Swapping residues on a nanobody modelled against a UPF0102 protein

The target is UPF0102 protein L21SP5_01635, from Bacteroidota: MSQHSETGKWGEALAVDFFAKKKFKIEATNWHWHNKEIDLIVSNQREIIFVEVKTRTAGVLAKPEEALTRAKQKHLLQAANAYIIDHDINKEARFDVITIWINGKQHNLKHTPNAFGPQW

The starting design is a 126-residue nanobody: QVQLQESGGGLVQAGGSLRLSCAASERTSSTYSMGWFRQGPGKEREFAAAIIWRGGRTYYADSVKGRFTISRDNDKNTVYLQMNSLKPDDTAVYYCAASTLNIPNAIGNEGYYAYWGQGTQVTVSS

Backbone model:
Amino acid sequence: MSQHSETGKWGEALAVDFFAKKKFKIEATNWHWHNKEIDLIVSNQREIIFVEVKTRTAGVLAKPEEALTRAKQKHLLQAANAYIIDHDINKEARFDVITIWINGKQHNLKHTPNAFGPQW
Amino acid sequence: QVQLQESGGGLVQAGGSLRLSCAASERTSSTYSMGWFRQGPGKEREFAAAIIWRGGRTYYADSVKGRFTISRDNDKNTVYLQMNSLKPDDTAVYYCAASTLNIPNAIGNEGYYAYWGQGTQVTVSS
Repeated sequence: MSQHSETGKWGEALAVDFFAKKKFKIEATNWHWHNKEIDLIVSNQREIIFVEVKTRTAGVLAKPEEALTRAKQKHLLQAANAYIIDHDINKEARFDVITIWINGKQHNLKHTPNAFGPQW
Repeated sequence: QVQLQESGGGLVQAGGSLRLSCAASERTSSTYSMGWFRQGPGKEREFAAAIIWRGGRTYYADSVKGRFTISRDNDKNTVYLQMNSLKPDDTAVYYCAASTLNIPNAIGNEGYYAYWGQGTQVTVSS
């Protein structure tokens, strides 16, 4: 993030725009709980979605696009539970990933709904 | 605020059976799921079984499939874990857990669960 903070901010803005165009309300960006962070939280009348945003650029070691590590999943789930409790949310919840590839002035965006894979 | 209370633990000989119960003090989100984790001596806590409240779908760790059955009583906000054909390796503290999230693919991850009981000891002697 810090080495590519401008690129990361652009990726986060693209993710916000993606969900806004789909008529989701933006509930929070970069929401922190203890030492954990959720990049983006959006909702509609039926669901609340916790979103991890991954941004990649050429020549930079990118976070794996595949499934999040077990430890990272645990931390994200704990933060999501805290948000739901703190805000008394009664909507169904899900966890999504937005992956953005930036190539010069262009980008590609992939939305992966329900991004936690089968564990059993 | 949900409080979970386990009961039914104890000492049993190998091949025997026990039934654990976990009552939730208050509750009532249609997005609840509940499950059981266990921690044997010197081991990390591991997933055993869970049930999704809507629809009642169940999930089991491979180590307990065919021997353990999770069930629920919607009226009492209670889940049960029927443990048959118990082995010494099943010796553990068993924890009840509950989640406010409806993300079935995460059901075996400890972070999925917001509420935890204090645990009940199950000891299986050879």

The nanobody sits against a target helix, mainly through its CDR3 loop. CDR3 hydrogen-bonds to the target's Asn81, rests against Leu77 and Ile84, and forms a salt bridge with Lys74. It also reaches the target's Phe116 and Trp120, and the nanobody's framework residue Phe47 meets Trp120 too.

Every structure and binding effect here comes from computation, not experiment. Numbering runs sequentially along each chain, without an antibody numbering scheme. All swaps are in the nanobody, and each trial is compared with the current lead, initially the starting design.

1. What does S99D do? Ser99, in CDR3, only grazes the target's Asn81. Prediction: affinity is lower. The complex cannot be placed reliably, so the new contacts are unknown. One possibility is that a charged carboxylate is costly to bury so near the helix.

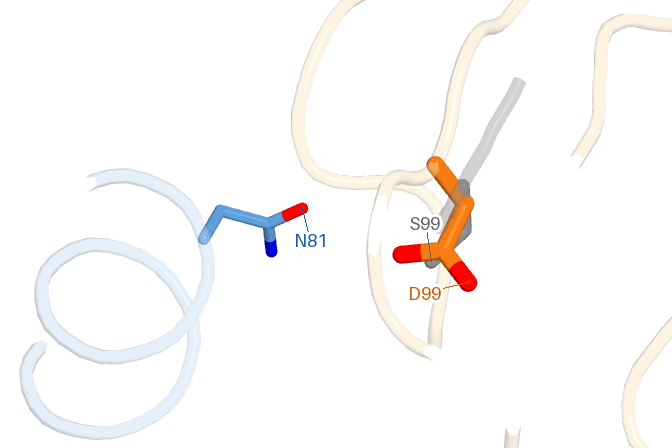
S99D beside the target's Asn81, with the old side chain in gray, the new one in orange and the target in blue. Each close-up shows one of several predicted models, with close polar atoms joined by dashes; a bond that most other predictions lack is treated as absent in the text.

2. How do L101D and A114V fare together? Both are in CDR3, where Leu101 rests against the target's Asn81 and Ile84, and Ala114 against Asn81. Prediction: a loss of affinity, with no dependable model of the complex. Putting a charge beside greasy Ile84 is a plausible cause, though the bulkier valine may contribute.

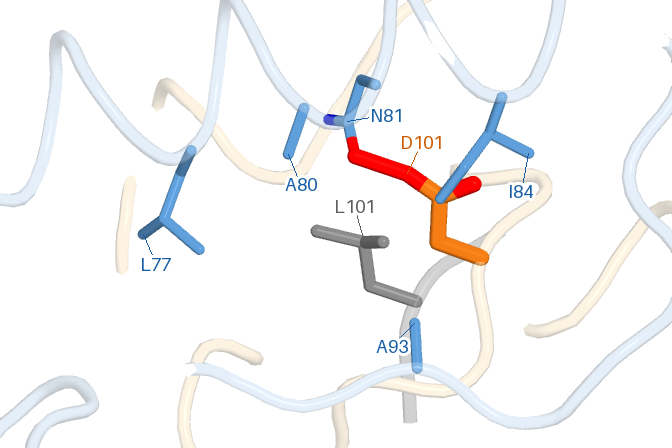
L101D among the target's Leu77, Ala80, Asn81, Ile84 and Ala93.

3. What about Y112V? Tyr112, in CDR3, leans on the target's Leu77 and hydrogen-bonds to Asn81 through its backbone. Prediction: affinity drops, and the binding geometry becomes uncertain. Valine is shorter and branches close to the backbone, so it may support this stretch of loop less well.

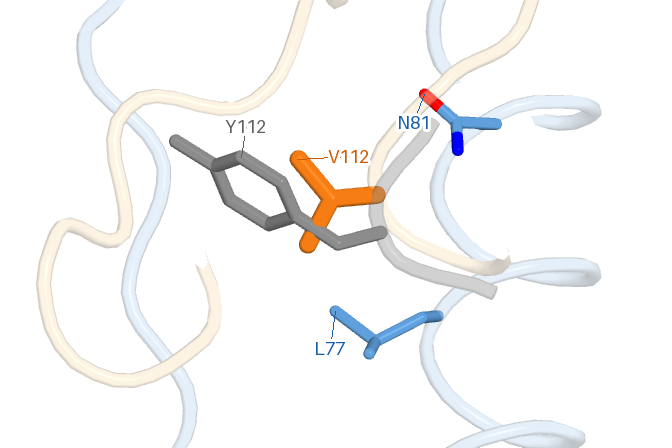
Y112V with the target's Leu77 and Asn81.

4. What comes of pairing L101A with N102Y? Leu101 lies against the target's Asn81 and Ile84, while its neighbour Asn102 brushes Glu92 and Ala93 on a target strand. Prediction: weaker binding. No trustworthy arrangement emerges. Alanine may leave a gap against the helix, or tyrosine may crowd the strand.

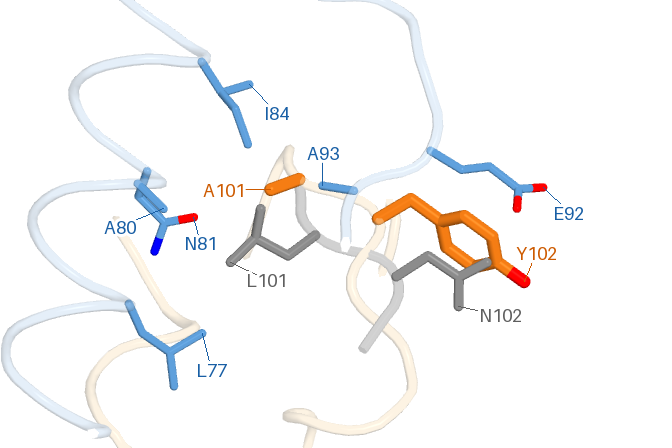
L101A and N102Y near the target's Leu77, Asn81, Ile84, Glu92 and Ala93.

5. How does the design respond to P104G and Y115K? In CDR3, Pro104 has no consistent contact with the target, and Tyr115 skims the target's Ile85. Prediction: affinity is lower, and the nanobody's position is unclear. Glycine could loosen a loop that proline holds in shape, and lysine is a less natural partner for isoleucine, but the two effects cannot be separated.

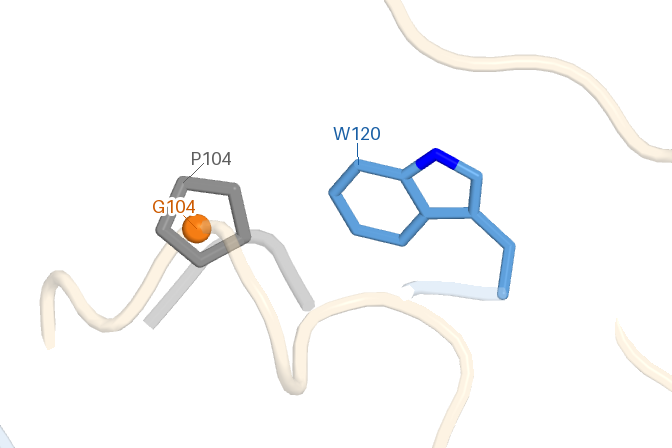
P104G, shown with the target's Trp120.

6. What happens with T100A? Thr100, in CDR3, hydrogen-bonds to the target's Asn81. Prediction: a gain in affinity, making this the current lead. Ala100 bonds to Asn81 through its backbone and nestles against the target's Ile85. The nanobody's Ser99 now hydrogen-bonds to Asn81 as well, while Leu101 reaches the target's Ala80 and Ile103 reaches Ala93. A smaller side chain probably lets the loop settle closer to the helix.

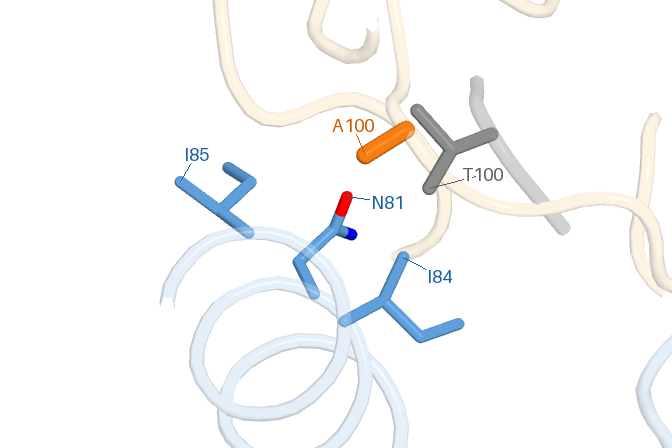
T100A beside the target's Asn81, Ile84 and Ile85.

7. What is the effect of L101F with P104I? Leu101 now sits among the target's Leu77, Ala80, Asn81 and Ile84, while Pro104 still has no regular partner. Prediction: affinity falls. Phe101 keeps those neighbours and adds the target's Ala93, and Ile104 finds no lasting contact. The nanobody gains a contact from Tyr59 to Trp120 and a backbone bond from Gly111 to Asn81, but loses Ser99's bond to Asn81. The larger ring or the missing proline may unsettle the loop.

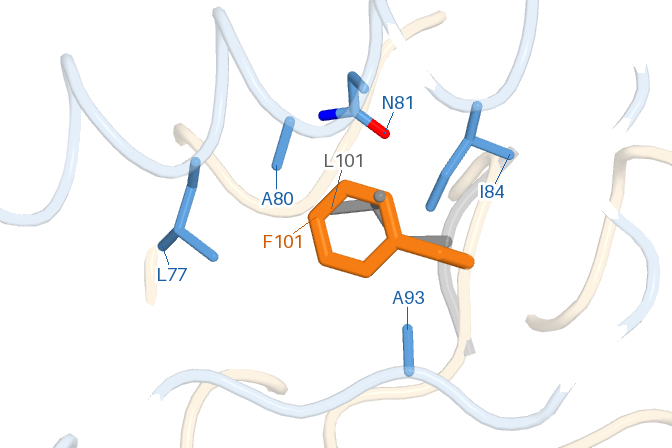
L101F among the target's Leu77, Ala80, Asn81, Ile84 and Ala93.

8. Where do S29L and G111A take the design? Ser29, in CDR1, grazes the target's Asp88. Gly111, in CDR3, lightly touches the target's Lys74, Leu77, Gln78 and Asn81. Prediction: a loss of affinity. Leu29 has no stable partner, Ala111 meets Lys74, and the nanobody's Ala106 leaves the target's Phe116. A methyl group probably offers little to a charged lysine, though either swap could be responsible.

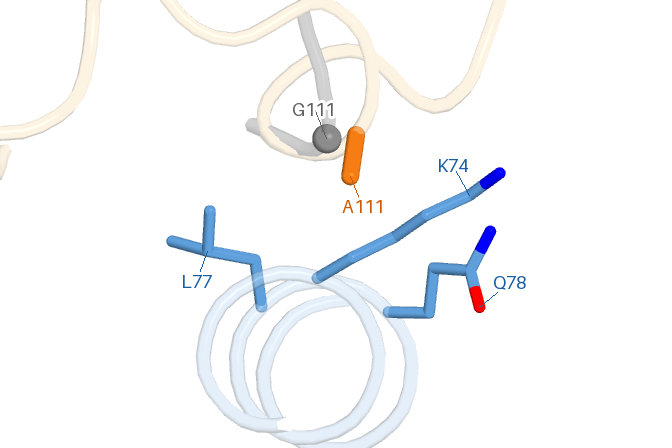
G111A near the target's Lys74, Leu77 and Gln78.

9. What follows from R54K and Y112D? Arg54, in CDR2, makes no sustained contact. Tyr112 still leans on the target's Leu77, with its backbone bonded to Asn81. Prediction: affinity is much lower, and the complex cannot be modelled with confidence. R54K keeps its charge, so suspicion falls on Y112D, which puts an acid beside a leucine. Like Y112V, it also removes a ring that may brace CDR3.

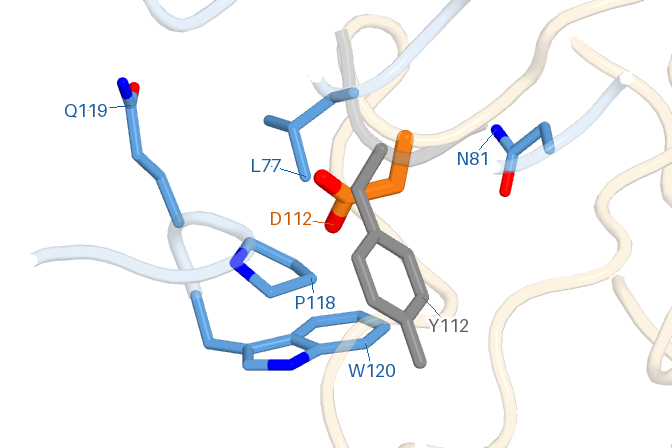
Y112D with the target's Leu77, Asn81, Pro118, Gln119 and Trp120.

10. What do S29F and G111V do together? Ser29 just reaches the target's Asp88, and Gly111 skims the helix from Lys74 to Asn81. Prediction: affinity goes down. The nanobody shifts on the target, with Val111 against the target's Pro118 and Phe29 lacking a steady partner. The nanobody's Tyr32 picks up Ile85 and its Arg54 bonds to Asn90, but Ser99 loses Asn81, Ile103 loses Phe95 and Ala106 loses Leu77. The new contacts apparently fail to compensate for those lost around CDR3.

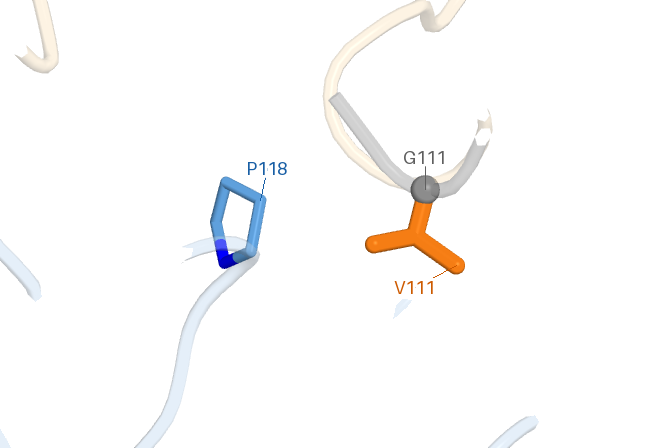
G111V with the target's Pro118, the old binder laid onto the new pose.

11. How does A100S combine with L101F? Ala100 touches the target's Ile85 and bonds to Asn81 through its backbone, while Leu101 contacts Leu77, Ala80, Asn81 and Ile84. Prediction: lower affinity. Ser100 still bonds to Asn81 and touches Ile85, and Phe101 trades Leu77 for Ala93. The nanobody's Tyr112 also loses Leu77. As in trial 7, Tyr59 and Gly111 gain contacts while Ser99 loses its bond to Asn81. That repeat points toward the shared phenylalanine, although it is never tried alone.

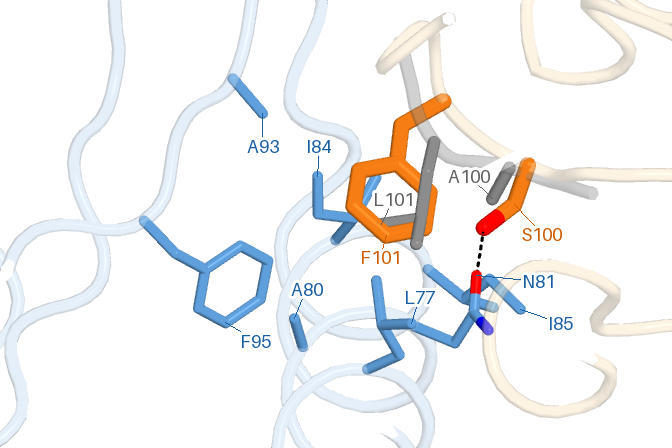
L101F and A100S near the target's Leu77, Asn81, Ile84, Ile85, Ala93 and Phe95.

12. What changes with N105S and A106M? In CDR3, Asn105 now only brushes the target's Asn114, Phe116, Gly117 and Trp120, while Ala106 lies against Leu77 and Phe116. Prediction: affinity is higher, and both swaps join the current lead. Ser105 grazes the target's Pro118 and Gln119, and Met106 keeps alanine's partners. The nanobody's Asn102 gains the target's Lys91, while Asn109 and Tyr112 lose Leu77. Flexible, hydrophobic methionine may take over covering that leucine, but the serine could share the credit.

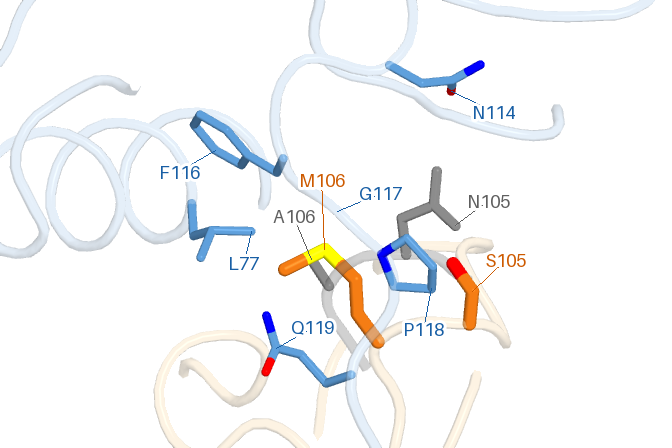
A106M and N105S with the target's Leu77, Asn114, Phe116, Gly117, Pro118 and Gln119.

13. How do G108S and G111D play out? Of these CDR3 glycines, Gly108 skims the target's Trp120 and Gly111 skims Leu77. Prediction: a gain in affinity, so this pair is carried into the current lead. Asp111 forms a salt bridge with the target's Arg70 and rests against Lys74, while Ser108 grazes Gln119. The nanobody's Leu101 firms up against Leu77, though Phe47 loses Trp120 and Met106 loses Phe116. An acid suits this positive patch in a way that alanine and valine cannot, which probably explains the result, although G111D is not isolated.

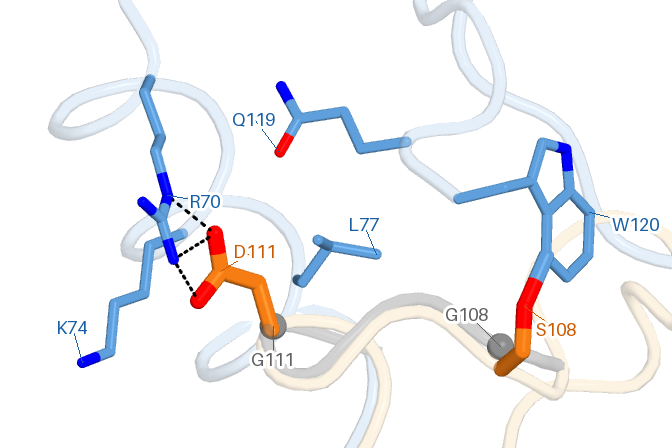
G111D and G108S near the target's Arg70, Lys74, Leu77, Gln119 and Trp120.

14. What does S30D bring? Ser30, in CDR1, lies against the target's Ile85 and hydrogen-bonds to Asp88. Prediction: affinity is about the same, and the current lead stays. Asp30 puts a negative charge close to the target's own Asp88. Repulsion might be expected, and the contacts do not explain why it costs so little.

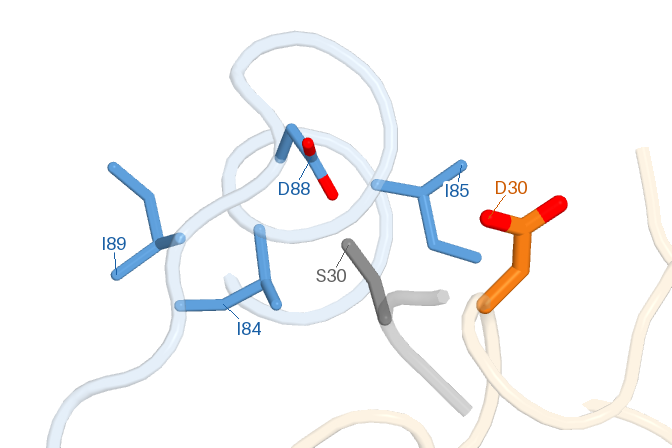
S30D beside the target's Ile84, Ile85, Asp88 and Ile89.

15. What results from T28S and S108M? Thr28, in CDR1, has no persistent contact, and Ser108 only brushes the target's Gln119. Prediction: essentially no change in affinity, so neither swap is kept. Neither new residue engages the target consistently, suggesting that both positions lie outside the working interface.

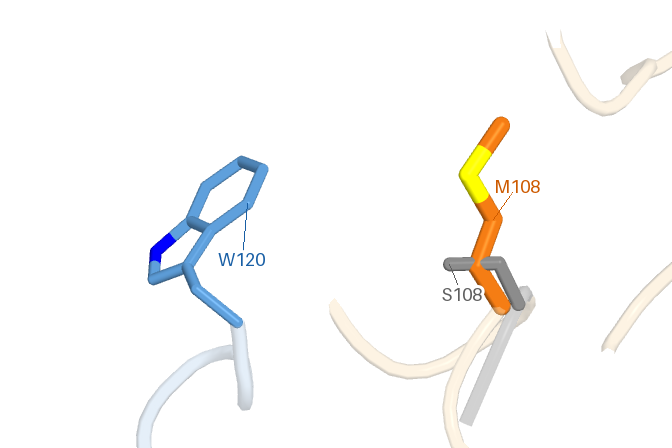
S108M, shown with the target's Trp120.

The best design overall comes from trial 13 and carries T100A, N105S, A106M, G108S and G111D. Its predicted affinity is much higher than the starting design's, and its interface is modelled with confidence.

Its sequence is: QVQLQESGGGLVQAGGSLRLSCAASERTSSTYSMGWFRQGPGKEREFAAAIIWRGGRTYYADSVKGRFTISRDNDKNTVYLQMNSLKPDDTAVYYCAASALNIPSMISNEDYYAYWGQGTQVTVSS

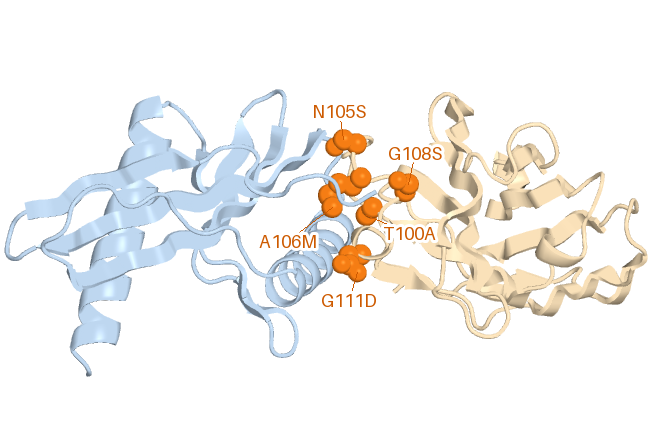
The whole final complex, with the target in pale blue, the binder in pale orange and the side chains that differ from the start as orange spheres.

So what does this target want from a binder? The predictions favor a CDR3 fitted closely along the target helix around Asn81. On the nanobody, that means serine at 99 to hydrogen-bond to Asn81, and a small alanine at 100, whose backbone bonds to Asn81 while its methyl meets Ile84 and Ile85. Ala114 and Tyr115 lie against the same stretch of helix.

They also favor aliphatic side chains for the target's hydrophobic surface: leucine at 101 against Leu77, Ala80 and Phe95, isoleucine at 103 against Ala93 and Phe95, and methionine at 106 against Leu77. Between the first two, the nanobody's Asn102 pairs backbone to backbone with the target's Ala93. At 111, an acid facing the target's Arg70 and Lys74 looks preferable to a nonpolar group. The support for 106 and 111 comes from paired swaps.

The predictions argue against aspartate at nanobody position 99 and against replacing Tyr112, which may matter for loop shape even after its Leu77 contact fades. Leu101 and Pro104 also look best left alone, as every design that changes either has lower predicted affinity, though always alongside another swap.